# Substitutions in a nanobody directed at a formyltransferase family protein

The target was a formyltransferase family protein from Bacillales, possibly a single domain of it: MTNIAIFASGSGSNFENIVKHIQTGQLSGINVTALYTDNEGVPCIDRANNLNIPIHINKPKDFSSKSLYEQHLLKLLSSEEVQWIVLA

The starting binder was a 116-residue nanobody: EVKLVESGGGLVQPGGSLRLSCAASGSTFNLNLMGWYRQTPGKQRDLVADITRDGNPLYGDSVKGRFTISRDNTKNTVYLQMNSLKPEDTAVYYCYGMVRRGGDYWGQGTQVTVSS

Residues are numbered sequentially along each chain, not by an antibody scheme. All structures and binding outcomes here were computed, and none was measured.

The site on the target comprised a strand (Ile55 to Asn58), a stretch from Lys61 to Ser64, and a helix displaying Leu68, Gln71, His72, Lys75, Leu76, Ser79 and Glu80, followed by Glu81. In the starting complex, the nanobody's framework lay along the middle stretch, CDR1 and CDR2 faced the helix, and CDR3 reached both the strand and the helix end. Each design was made from the best one so far, the incumbent, and compared with it.

## Design 1: N32W, N56V and G103N

Predicted affinity for the N32W, N56V, G103N variant went up. In CDR1, Asn32 had hydrogen-bonded to the backbone of target Ser79, whereas Trp32 laid its broad ring against Ser79 and Lys75. In CDR2, Val56 lacked the backbone hydrogen bond that Asn56 had made to target Lys75. In CDR3, Gly103 had only grazed the target strand, but Asn103 hydrogen-bonded to the backbone of Ile55. No substitution could be credited alone, and all three were carried forward.

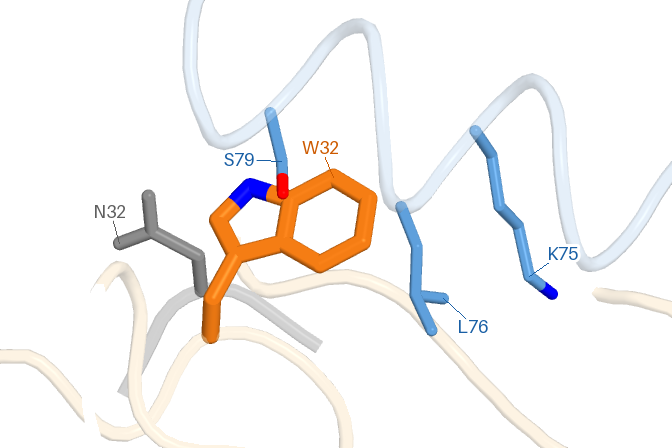
Close-up of N32W, with the old side chain in gray, the new one in orange, and target Lys75, Leu76 and Ser79 in blue. Only one of the repeated predictions is pictured each time, with dashes for its possible hydrogen bonds; the text goes by what most predictions agree on, which may be fewer bonds.

## Design 2: D50N

Relative to the incumbent, D50N left the predicted association with the target about the same. Asp50 in CDR2 had formed a salt bridge with target Lys75, and the neutral Asn50 instead hydrogen-bonded to both Lys75 and His72. These bonds perhaps made up for the lost charge pair. The incumbent was retained.

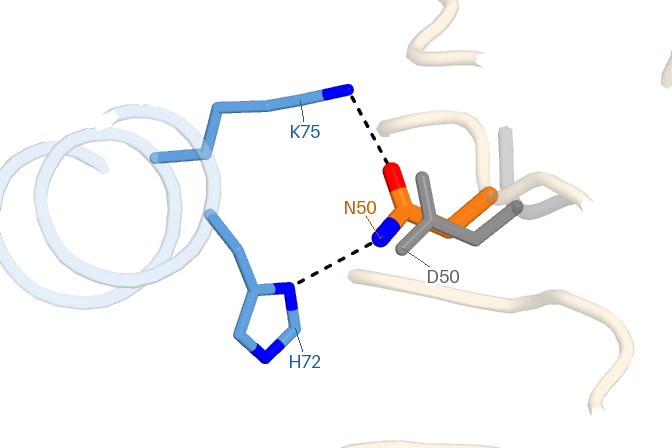
Close-up of D50N with target His72 and Lys75.

## Design 3: R101E and N103K

Together, R101E and N103K in CDR3 strongly disfavored predicted binding. Arg101 had touched target Thr33, hydrogen-bonded with Glu80 and formed a salt bridge with Glu81, while Asn103 had bonded to the Ile55 backbone. The variant could not be placed reliably on the target. Putting a negative charge beside two glutamates was a plausible cause, although N103K may have contributed.

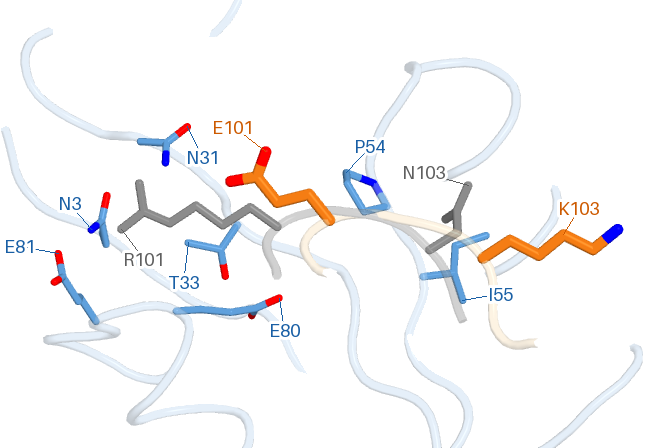
Close-up of R101E and N103K with target residues including Thr33, Ile55, Glu80 and Glu81.

## Design 4: N103R

The N103R variant was predicted to bind less strongly than the incumbent. Binder Asn103 had hydrogen-bonded to the backbone of target Ile55, which the arginine only brushed. A short amide apparently suited this strand better than a long, charged side chain did.

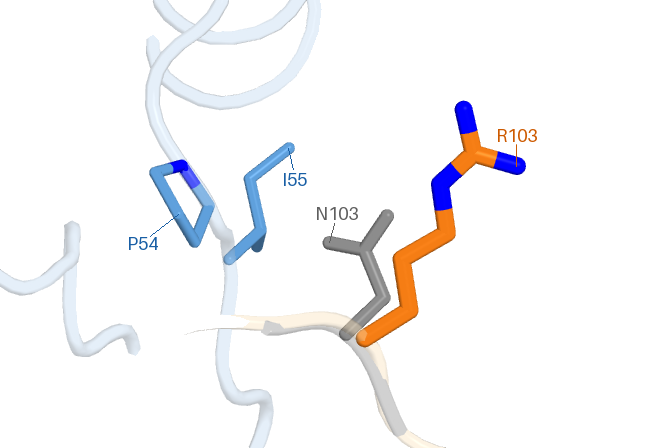
Close-up of N103R with target Pro54 and Ile55.

## Design 5: D50E and R100W

Against the D50E, R100W variant, the incumbent remained the better predicted binder. Binder Glu50 hydrogen-bonded to target His72 and touched Lys75, but lacked the salt bridge of Asp50. In CDR3, Trp100 kept the hydrogen bond to the target Ser79 backbone and the contact with Glu80, but could not pair with Glu81 as Arg100 had. Two salt bridges were thus lost, and either change may have been responsible.

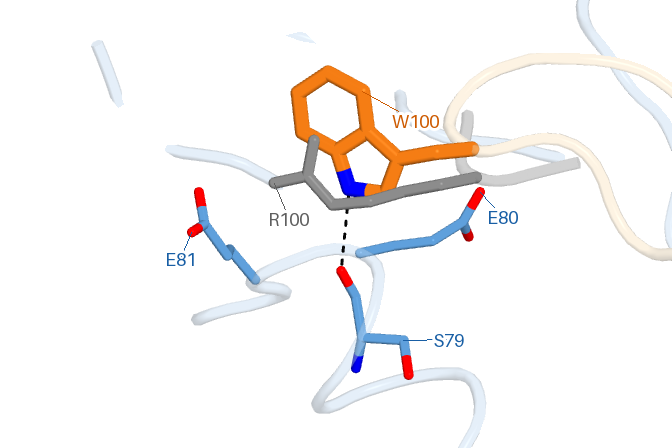
Close-up of R100W with target Ser79, Glu80 and Glu81.

## Design 6: D50N and T52D

Computed affinity rose for the D50N, T52D variant. Binder Asn50 exchanged the salt bridge with target Lys75 for a hydrogen bond to His72. Nearby in CDR2, Thr52 had hardly reached Lys75, whereas Asp52 rested against it and formed a salt bridge. Since D50N alone had been neutral, the gain pointed to T52D, at least alongside Asn50. Moving the charge apparently gave each of the two target residues its own partner. This design became the incumbent.

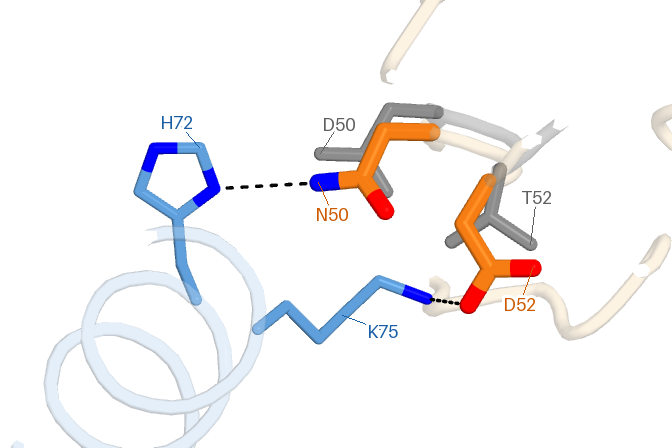
Close-up of D50N and T52D with target His72 and Lys75.

## Design 7: L33Y and N103V

L33Y with N103V greatly weakened the modelled association. In the incumbent, CDR1 Leu33 had made only glancing contact with target His72, Lys75 and Leu76, and Asn103 with Pro54 and Ile55. No dependable complex emerged for the variant. Tyrosine may have crowded the helix, and valine has no polar group to offer the strand, but such light original contacts did not explain so large a loss.

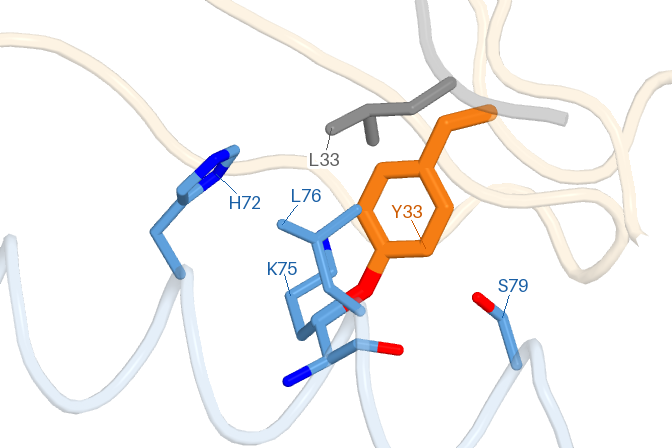
Close-up of L33Y with target His72, Lys75, Leu76 and Ser79.

## Design 8: L58I and Y59F

The CDR2 substitutions L58I and Y59F disfavored predicted binding. Like Leu58, binder Ile58 lay against target Leu68, Gln71, His72 and Lys75. Phe59, like Tyr59, scarcely reached target Leu68. The contacts were unchanged and so did not account for the decline.

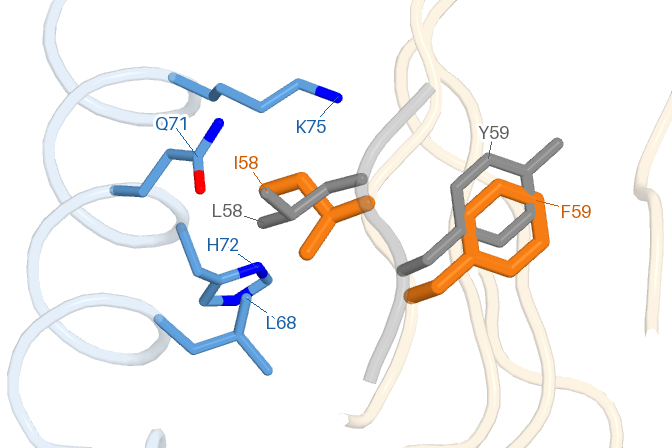
Close-up of L58I and Y59F with target Leu68, Gln71, His72 and Lys75.

## Design 9: V99Y and R100Y

In the prediction, the V99Y, R100Y variant bound far less strongly than the incumbent. In CDR3, Val99 had only skimmed target His56 and Glu80, while Arg100 had engaged Ser79 and Glu80 and paired with Glu81. The variant's position on the target was uncertain. Two adjacent rings may have distorted the loop, besides removing a positive charge from an acidic patch.

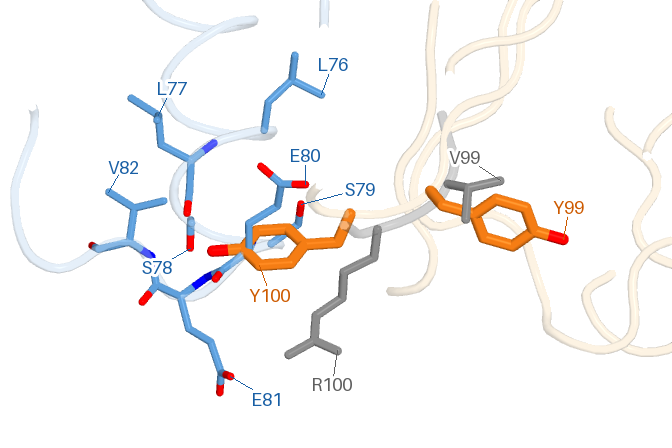
Close-up of V99Y and R100Y, laid onto the earlier design's pose, with target residues including Ser79, Glu80 and Glu81.

## Design 10: V56W

V56W left the incumbent as by far the better predicted binder. Binder Val56 had hydrogen-bonded to target Lys75 through its backbone, and the tryptophan variant gave no trustworthy arrangement. Any residue at this position could in principle offer the same backbone oxygen, so the bulky ring may have obstructed the approach or reshaped CDR2.

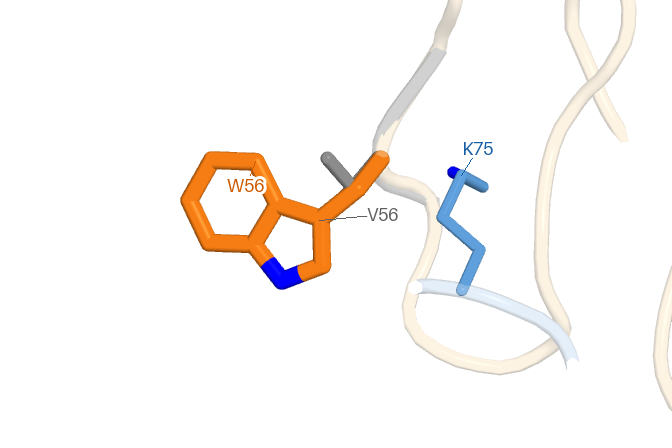
Close-up of V56W, laid onto the earlier design's pose, with target Lys75.

## Design 11: M98E

Predicted affinity for the M98E variant fell sharply. Met98 in CDR3 had nestled against target His56, Leu76 and Glu80. Glu98 kept the Leu76 contact and hydrogen-bonded to target His72, but lost the other two. The new bond probably could not repay the cost of burying a carboxylate beside a leucine and near another acid.

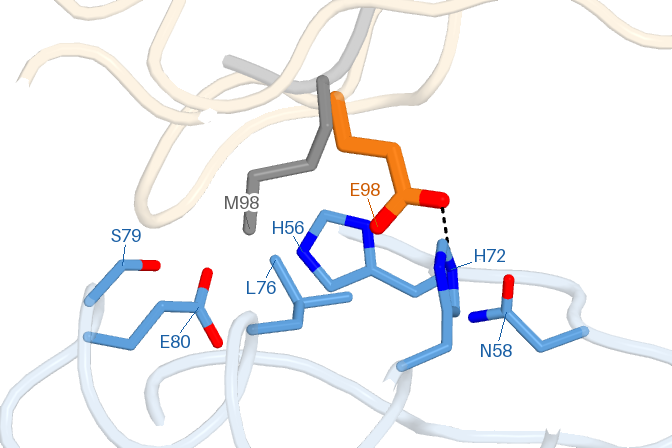
Close-up of M98E with target residues including His56, His72, Leu76 and Glu80.

## Design 12: M98K and R101K

Relative to the incumbent, M98K with R101K severely weakened the predicted association. The modelling did not settle on a complex, leaving no clear counterpart to the packing of binder Met98 or the bonds of Arg101 to target Glu80 and Glu81. Lys98 would have brought a charge up to target Leu76. Lys101 kept the positive charge, but lacked arginine's flat group with its several hydrogen-bond donors. Either could have mattered.

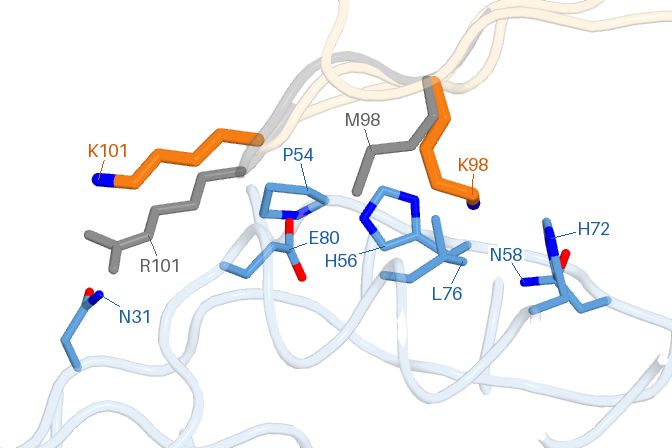
Close-up of M98K and R101K, laid onto the earlier design's pose, with target residues including His56, Leu76 and Glu80.

## Design 13: L33M and R101T

L33M and R101T in the binding loops were computed to disfavor binding heavily. Binder Leu33 had only brushed the target helix, whereas Arg101 had engaged target Thr33, Glu80 and Glu81. The variant's binding mode was unresolved. A short, neutral threonine could not have kept the salt bridge, making R101T the likelier cause, though it was not tested alone.

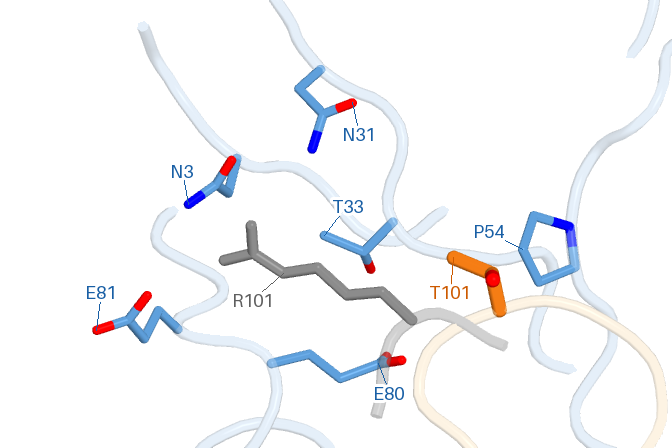
Close-up of R101T, laid onto the earlier design's pose, with target residues including Thr33, Glu80 and Glu81.

## Design 14: L33D, R101Q and D104N

The L33D, R101Q, D104N variant was expected to bind much less strongly than the incumbent. It could not be docked with any certainty. Binder Asp33 would have placed a charge near target Leu76, and Gln101 lacked the charge that had paired with Glu81. In CDR3, Asn104 neutralized an aspartate that had touched and hydrogen-bonded to target His56. The three effects could not be separated.

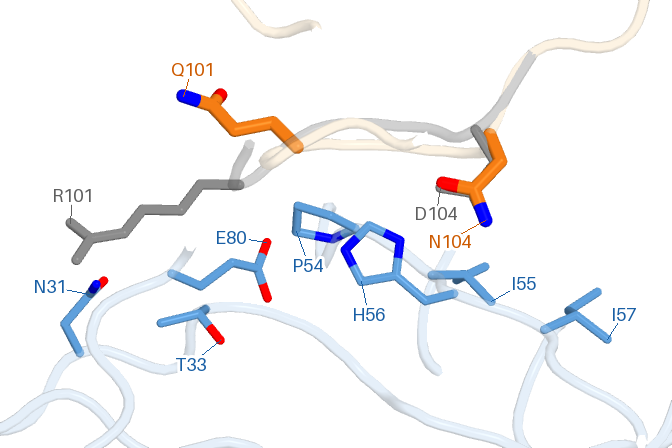
Close-up of R101Q and D104N, laid onto the earlier design's pose, with target residues including Thr33, His56 and Glu80.

## Design 15: M98F

With M98F, the incumbent was outperformed as a predicted binder. Phe98 met the same target residues as Met98 had, namely His56, Leu76 and Glu80, and framework Tyr37 gained a contact with target Asp62. A rigid, nonpolar ring probably filled the space between strand and helix better than the flexible methionine. This design became the incumbent.

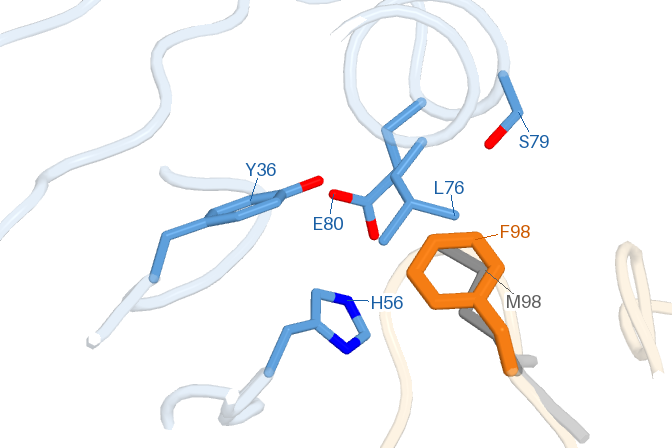
Close-up of M98F with target Tyr36, His56, Leu76, Ser79 and Glu80.

## Design 16: N50Q, Y59H and D104E

Modelled affinity for the N50Q, Y59H, D104E variant dropped steeply. Binder Asn50 and Asp104 had hydrogen-bonded to target His72 and His56, respectively, while Tyr59 had lain at the fringe near Leu68. No reliable complex was obtained. Lengthening both hydrogen-bonding side chains by one carbon may have spoiled their geometry, but an effect of His59 could not be excluded.

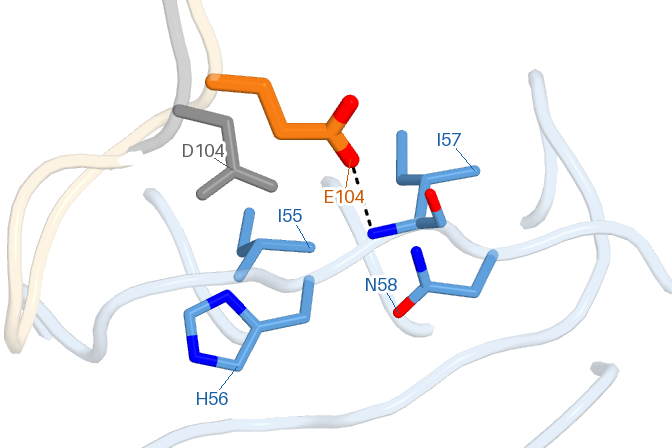
Close-up of D104E with target Ile55, His56, Ile57 and Asn58.

## Design 17: V56A, F98L and G102S

Together, V56A, F98L and G102S greatly weakened the predicted association. Binder Ala56 preserved the backbone hydrogen bond to target Lys75. Leu98 touched target His56 and Leu76 but, unlike Phe98, missed Glu80. In CDR3, Ser102, like Gly102, only skirted the target. The smaller leucine may have underfilled its site, or the loop may have needed glycine's flexibility.

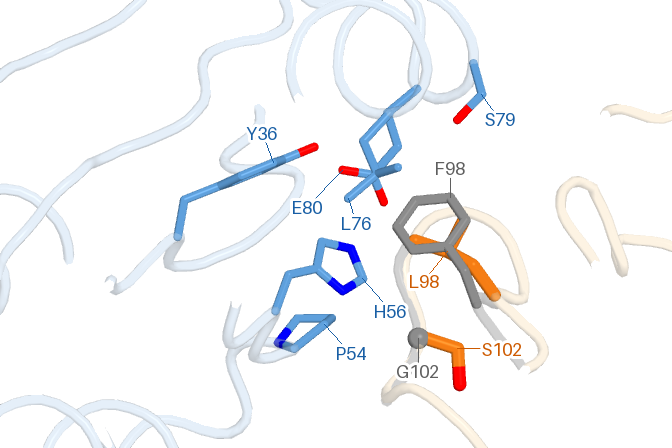
Close-up of F98L and G102S with target residues including Pro54, His56, Leu76 and Glu80.

## Design 18: F98Y and G102Y

F98Y with G102Y in CDR3 strongly disfavored computed binding. Tyr98 retained the contacts of Phe98 and added hydrogen bonds to target Ser79, Glu80 and the Leu76 backbone. Tyr102, like the glycine, made only marginal contact, and binder Tyr37 lost target Asp62. The added bonds thus did not ensure a better design. Burying the hydroxyl or replacing the glycine may have been costly, but the contacts did not say which.

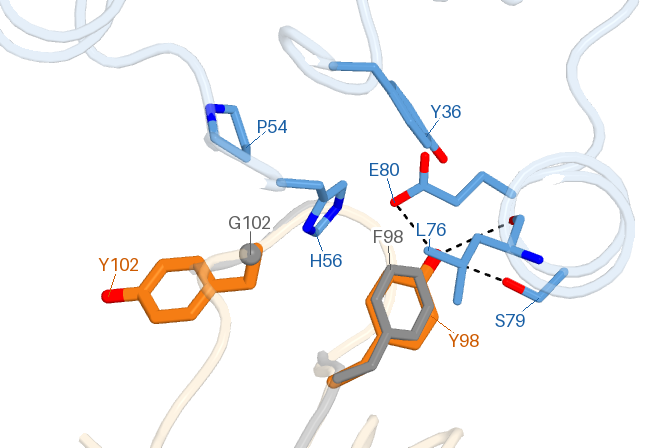
Close-up of F98Y and G102Y with target residues including His56, Leu76, Ser79 and Glu80.

## Design 19: N50L and D52G

The N50L, D52G variant appeared, by prediction, to bind far less strongly than the incumbent. Binder Leu50 touched target His72 but could not hydrogen-bond to it as Asn50 had, and Gly52 gave up the salt bridge with Lys75. Farther away, binder Arg101 lost its salt bridge with target Glu81. Nonpolar contact was apparently a poor replacement for the polar pairing along this helix.

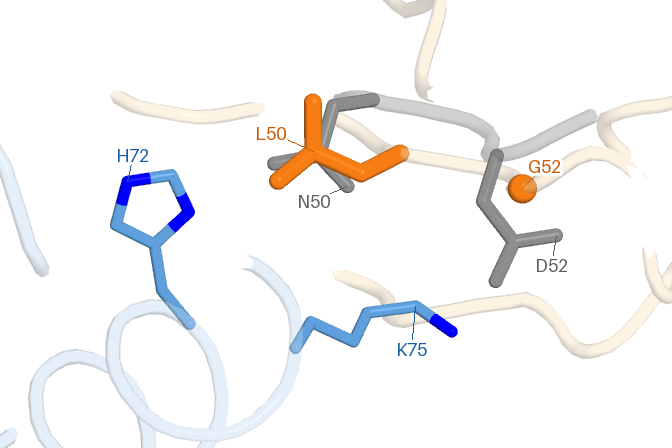
Close-up of N50L and D52G with target His72 and Lys75.

## The best design and what the target favored

Design 15 was the best overall, with a confidently modelled interface and far better predicted binding than the starting nanobody. It carried N32W, D50N, T52D, N56V, M98F and G103N.

Its sequence was: EVKLVESGGGLVQPGGSLRLSCAASGSTFNLWLMGWYRQTPGKQRDLVANIDRDGVPLYGDSVKGRFTISRDNTKNTVYLQMNSLKPEDTAVYYCYGFVRRGNDYWGQGTQVTVSS

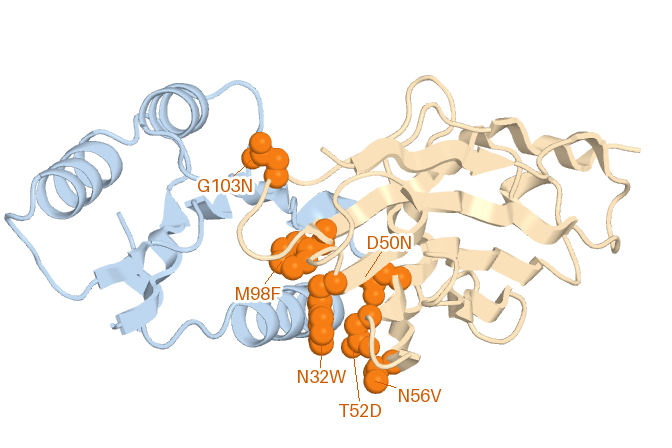
The whole final complex, with the target in pale blue, the binder in pale orange, and the side chains that differ from the start as orange spheres.

Along the target helix, the predictions favored a short amide at binder position 50 for His72 and an aspartate at 52 for Lys75. Binder Leu58 covered target Leu68, Gln71 and His72, and Trp32 rested on Ser79, though the tryptophan's contribution was never isolated. The framework supported the interface through binder Tyr37, Gln44, Arg45, Leu47 and Asp61, which met target residues 61 to 64 and were never varied.

In CDR3, the predictions favored a nonpolar aromatic ring at 98, against target His56 and Leu76. They also favored keeping arginines at 100 and 101 beside target Glu80 and Glu81, and the short polar side chains of Asn103 and Asp104 along the strand at Ile55 and His56.

The clearest things to avoid were an acid at binder position 98, tryptophan at 56 and arginine at 103, each of which lowered predicted binding on its own. Every design that replaced Leu33, Arg100, Arg101, Gly102 or Asp104 also fared worse, though always with other substitutions present, so the predictions favored keeping these residues without establishing that each was essential.